User: The target is the reactive intermediate deaminase TdcF.

Target sequence: MAQVIPVDLPDLGQPFSWATRAAGMTFTAQGPVRGDGTIETGSIEAQARLTFENLRRTLAAGGLRLHDVAQVLIYLTEDEDMRAVDRVYRTFFDAPYPNRSTVVVKALVVPGMRIEIVAYAAACDAPARATTNSPI

Starting minibinder sequence: MVKLVDFEDKVVLEISDEKLEKLKEIAKEIPIDGSKVVDVIKDDGIYKVKVSAFDDPYDSPDYLHFKLTVLDENGEPKTKGTEQKVKR

All structures and binding changes here are computed predictions, not experimental observations.

Does the E83M candidate gain or lose affinity compared with the starting design?

Advisor: Neither; predicted affinity is conserved. The binder's E83 forms a salt bridge with the target's R90, whereas methionine lies against R90 and T91. Nonpolar contact apparently compensates for the lost charge pair. The starting sequence remains the working design.

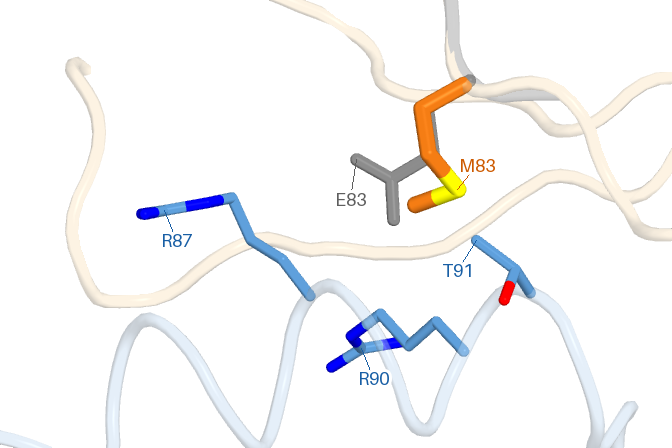
E83M near the target's R87, R90 and T91, with the old side chain gray, the new one orange and target residues blue. These views use one predicted model apiece and draw its polar contacts as dashes; some don't hold up in repeat predictions, and the text doesn't count them.

User: Does the binder bind the target better with G81W?

Advisor: Yes, far better in the prediction. The binder's loop residue G81 offers only a backbone hydrogen bond to the target's T91. Tryptophan keeps that bond and lays its rings against T91, F92 and D94, probably covering surface that glycine leaves bare. The binder's K67 also gains a hydrogen bond to the target's Y97, while K50 loses its salt bridge to D94. G81W enters the working design.

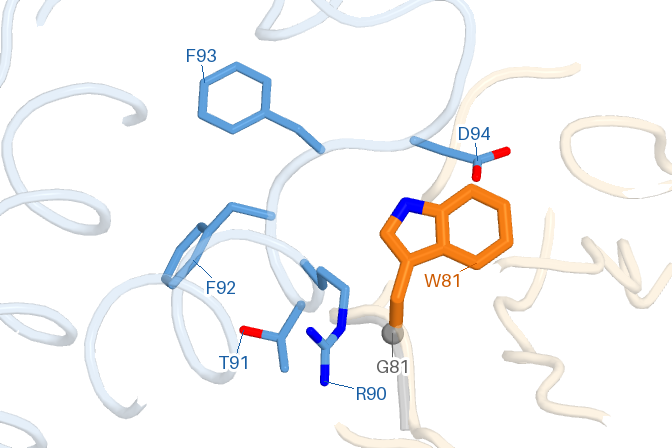
G81W beside target residues R90 through D94.

User: Could you check whether K36D gives the target a stronger partner?

Advisor: No, the model suggests an equivalent one. The binder's K36, on strand 3, only grazes the target's T131 and N133, and aspartate grazes just N133. Neighboring V37 loses its backbone hydrogen bonds to both, apparently at little cost. The mutation is not retained.

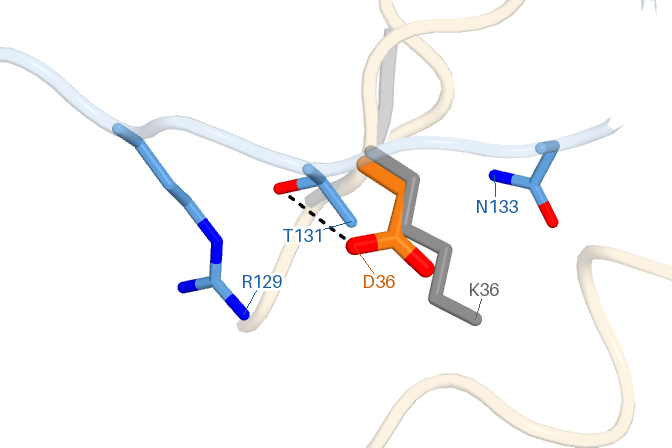
K36D with the target's R129, T131 and N133.

User: What happens to binding with I26L, I41T, K80F and W81G?

Advisor: Predicted binding deteriorates sharply, and the model cannot place this candidate reliably. In the working design, the binder's I26 touches the target's N133, I41 rests on P135, K80 pairs with E53, and W81 covers T91, F92 and D94. Losing the tryptophan plausibly contributes, but four simultaneous mutations prevent assigning blame. None is kept.

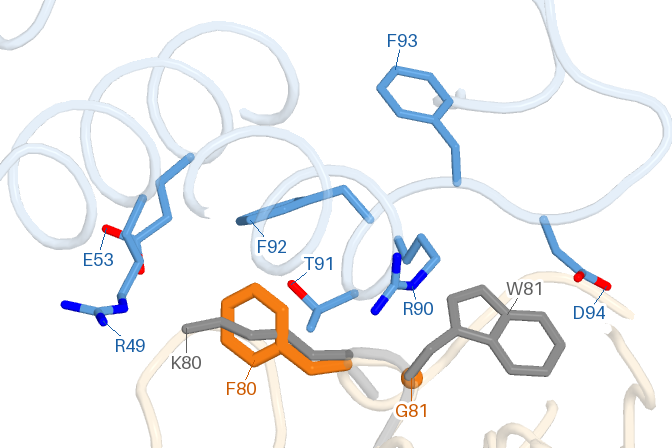
K80F and W81G, overlaid on the earlier design's pose, near the target's R49, E53, T91 and F92.

User: How would you label D33N, D62G, W81G and E83L together: gain, loss or neutral?

Advisor: A predicted loss, so the working design stands. The binder's position 33 still touches the target's A95, and position 62 makes no lasting contact either way. L83 exchanges the R90 salt bridge for contact with the target's R87 and T91. G81 keeps its backbone bond but gives up all the ring contacts, a likely cause given the earlier result for G81W alone.

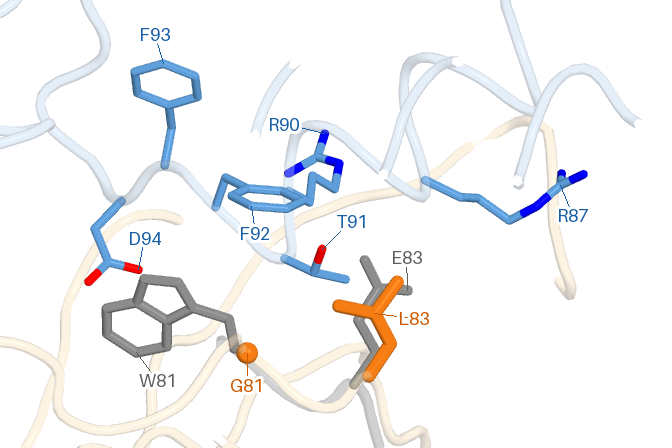
W81G and E83L beside the target's R87, R90, T91, F92 and D94.

User: F7L, K22A, E76M and W81K: keep or toss, binding-wise?

Advisor: Toss; computed binding is far worse, with no trustworthy arrangement of the complex. The mutations replace the binder's F7 against the target's R56 and F92, K22 against I136, E76 paired with R65, and W81. Lysine could in principle pair with the target's D94, but it lacks tryptophan's broad face. The individual effects cannot be separated.

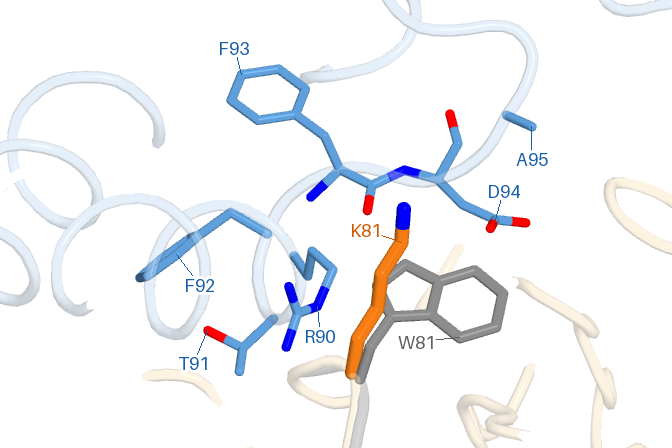
W81K, overlaid on the earlier design's pose, beside target residues R90 through A95.

User: Does E76D gain or lose affinity relative to the working design?

Advisor: Neither, according to the prediction. The shorter acid in this binder loop preserves the contact and salt bridge with the target's R65 but drops the hydrogen bond to H67. That bond therefore seems dispensable. The working design keeps E76.

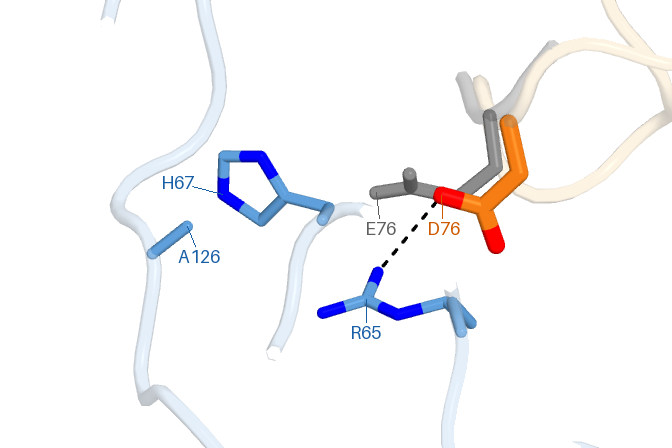
E76D with the target's R65, H67 and A126.

User: Is binding better with V37T, I41K, F54Y and E76T?

Advisor: No, it is predicted to be worse. The binder's position 37 shifts its backbone bonds from the target's T131 and N133 to A130 and T132. K41 retains the backbone bond to I136 but loses isoleucine's contact with P135. T76 still touches R65 without the salt bridge or the H67 bond, and Y54 meets R90 as phenylalanine does. The losses at 41 and 76 are plausible causes, though neither is isolated. Nothing carries forward.

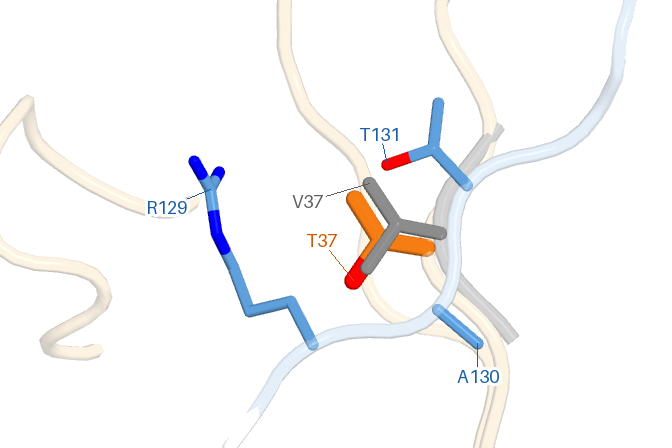
V37T alongside the target's R129, A130 and T131.

User: Would K80E give the target a stronger partner?

Advisor: No, a weaker one in the model. The binder's K80 pairs with the target's E53 while sitting near the like-charged R49. Glutamate reverses this, pairing with R49 but approaching E53. Either charge thus meets both attraction and repulsion, and the contacts do not clearly explain why lysine fares better. K80 stays.

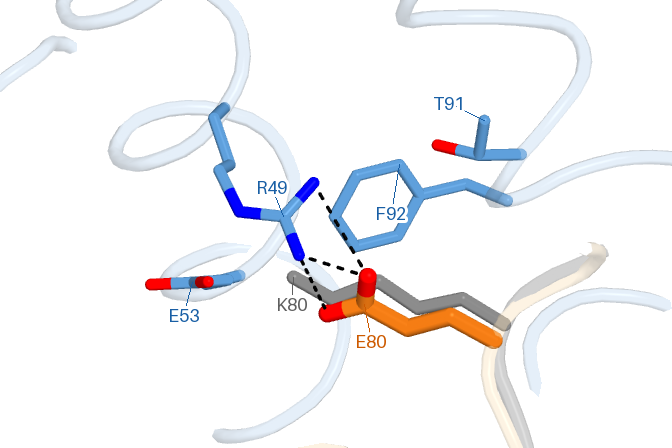
K80E near the target's R49, E53, T91 and F92.

User: What happens when the binder carries S52D?

Advisor: Binding probably deteriorates greatly, and no dependable binding position emerges. The binder's S52, on strand 4, hydrogen-bonds to the target's D94. Aspartate would replace a small hydrogen-bond donor with a negative charge facing another, so repulsion is the likely explanation. Serine is retained.

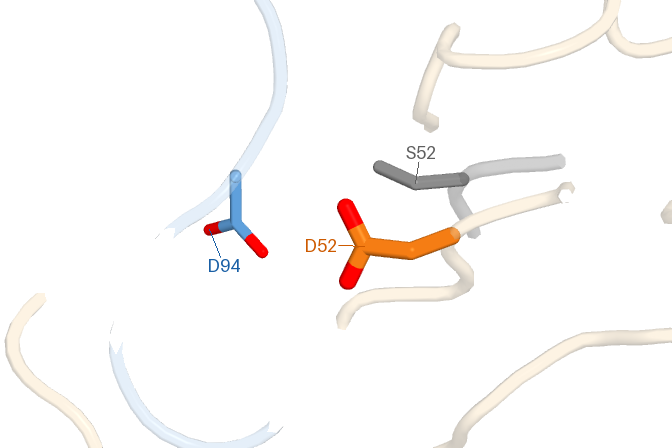
S52D next to the target's D94.

User: Is the candidate with K19L, I26A, F54Y and Y58N a gain, a loss or neutral?

Advisor: A large predicted loss, and it is discarded. On the binder's first helix, L19 loses lysine's contact and hydrogen bond with the target's I136, and A26 no longer reaches N133. Strand 3 also loses contacts with this terminal stretch, suggesting a loosened hold on the target's tail. Separately, N58 still touches the target's R83 but lacks the backbone hydrogen bond, while Y54 stays against R90.

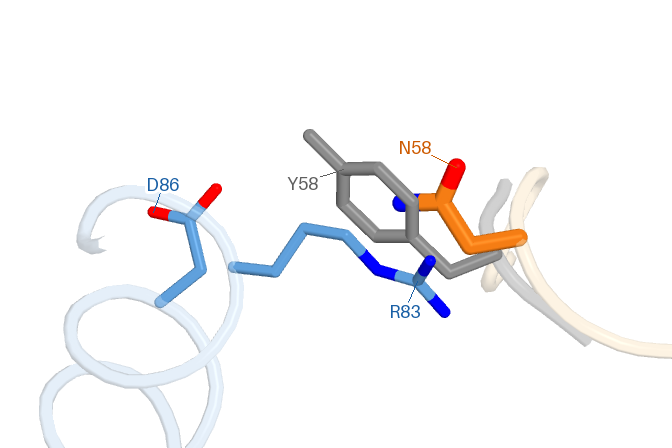
Y58N with the target's R83 and D86.

User: I41Y, K48E and K80Y: keep or toss?

Advisor: Keep; predicted binding improves, and all three join the working design. The binder's Y41 preserves the contacts with the target's P135 and I136. Where K48 has no persistent partner, E48 forms a salt bridge with the target's R129 and a hydrogen bond to N133. Y80 hydrogen-bonds to E53 and lies against it and F92, without placing a positive charge near R49. The changes at 48 and 80 both look helpful, but the gain belongs to the set.

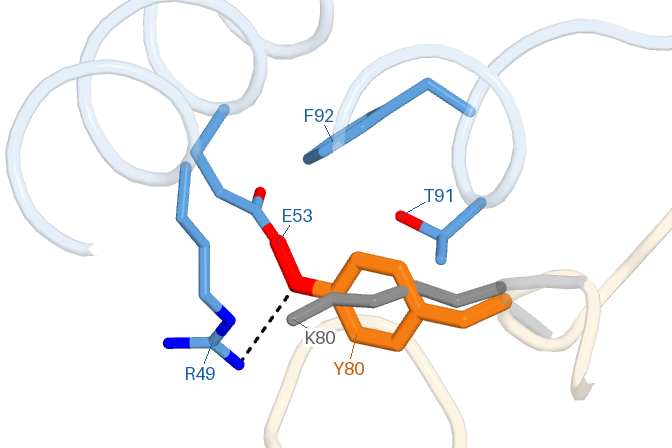
K80Y among the target's R49, E53, T91 and F92.

User: Does combining D33N, Y41I, E48L and W81G gain or lose affinity?

Advisor: It loses a great deal of predicted affinity. The binder's N33 and I41 keep their predecessors' contacts. However, L48 cannot pair with the target's R129 or hydrogen-bond to N133, and G81 retains only the backbone bond to T91. Removing both a charge pair and the large ring probably accounts for the drop. The working design is unchanged.

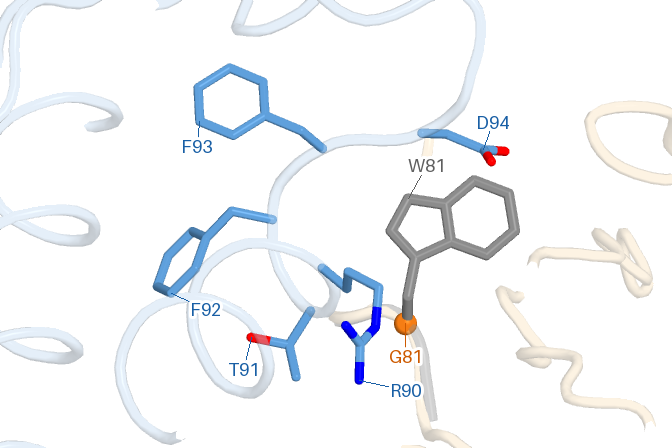
W81G beside target residues R90 through D94.

User: Does the binder do better with L23Q, V37H, E48D and G75L?

Advisor: No, it is predicted to do far worse, and its placement becomes uncertain. Beforehand, the binder's L23 contacts the target's I136, V37 touches N133, E48 pairs with R129, and G75 just brushes R129. Polar glutamine may suit I136 poorly, a shorter acid may miss R129, and histidine or leucine may crowd the tail. These remain guesses, and all four mutations are dropped.

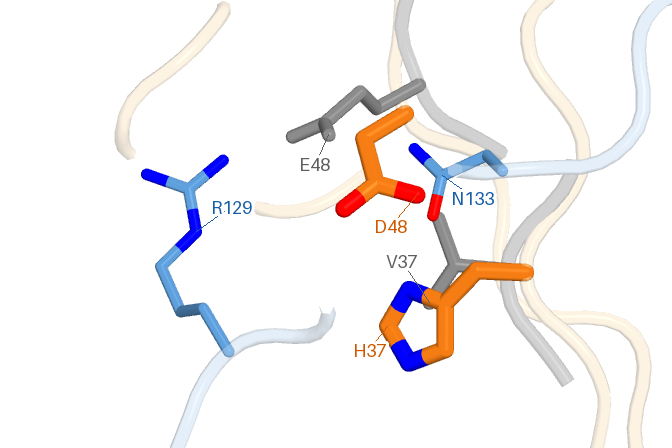
V37H and E48D, overlaid on the earlier design's pose, near the target's R129 and N133.

User: Could you check whether K22S makes a stronger partner?

Advisor: No, the computed partner is weaker. The binder's K22 lies against the target's I136, presumably through its long hydrocarbon stem, and serine makes no sustained contact. The binder's L23 also loses touch with I136, and K19 loses its hydrogen bond there, suggesting that these helix residues hold the target's end cooperatively. K22 remains.

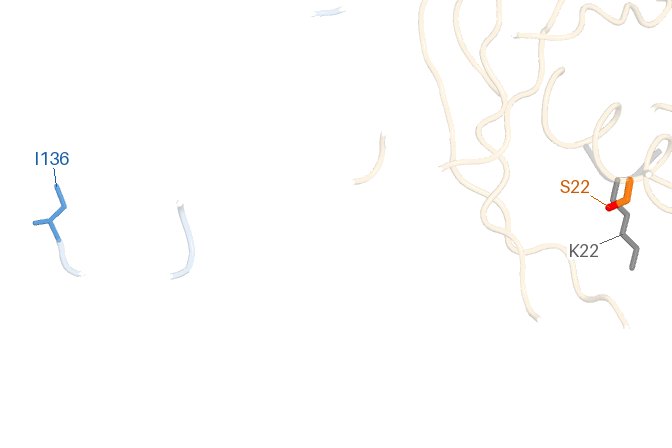
K22S near the target's I136.

User: What happens to binding with F7H, K36T, N74D and E83L?

Advisor: It probably improves, and this candidate becomes the working design. The binder's H7 keeps the contact with the target's R56 and adds a hydrogen bond. L83 trades the R90 salt bridge for contact with R87, R90 and T91, whose carbon-rich portions can accommodate leucine. T36 loses lysine's hydrogen bond to the target's S134, and D74 has no stable partner. Positions 7 and 83 are plausible contributors, but neither is isolated, and E83L also appears in the weaker candidate above that lacks W81.

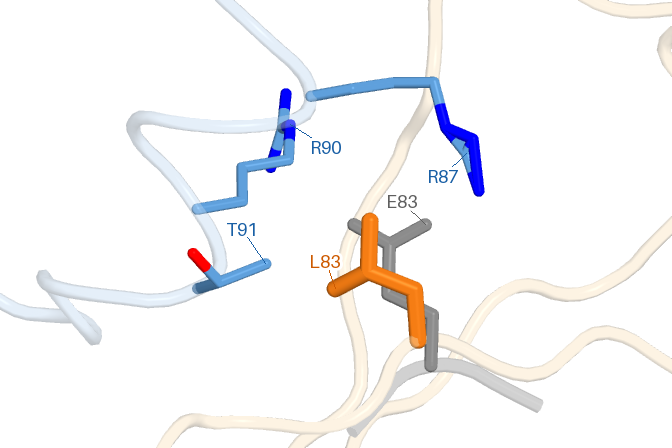
E83L with the target's R87, R90 and T91.

User: How do you label H7F, D39T and Y41I: gain, loss or neutral?

Advisor: Loss, in the prediction, so none is adopted. The binder's F7 still touches the target's R56 but cannot make histidine's hydrogen bond. T39 and I41 both preserve contact with P135 and backbone bonds to I136. The missing R56 bond may matter, but other tail contacts are gained, so the contacts only partly explain the result.

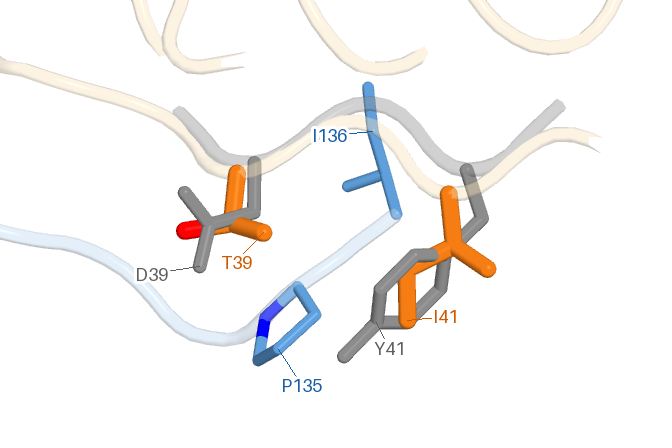
D39T and Y41I beside the target's P135 and I136.

User: Which design is best overall, and what does this target want from a binder?

Advisor: The best carries F7H, K36T, I41Y, K48E, N74D, K80Y, G81W and E83L. It is predicted to bind far better than the start, with a confidently modelled interface.

Final sequence: MVKLVDHEDKVVLEISDEKLEKLKEIAKEIPIDGSTVVDVYKDDGIYEVKVSAFDDPYDSPDYLHFKLTVLDEDGEPKTYWTLQKVKR

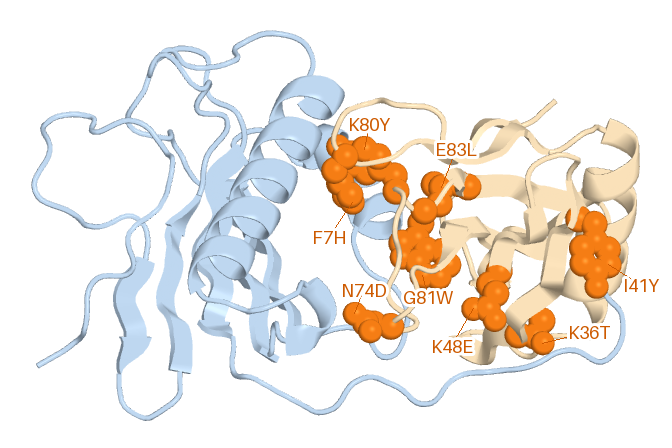
The whole final complex, with the target pale blue, the binder pale orange and side chains that differ from the start as orange spheres.

The predictions most clearly favor a large aromatic side chain, tryptophan, at binder position 81, covering the target's T91, F92 and D94. They also favor a small neutral hydrogen-bond donor at 52, facing D94. Around the target's tail, they favor a long side chain at 22, alongside the binder's K19 and L23, with strand 3 making backbone bonds to I136.

With support only from combined mutations, they favor glutamate at binder position 48 for the target's R129, tyrosine at 80 for E53 and F92, histidine at 7 for R56, and tyrosine at 41 against P135. Position 83 accepts nonpolar contact in place of a salt bridge, and 76 accepts either acid opposite the target's R65.

The changes to avoid, on these predictions, are an acid at binder position 52 or 80, shortening K22, and giving up W81.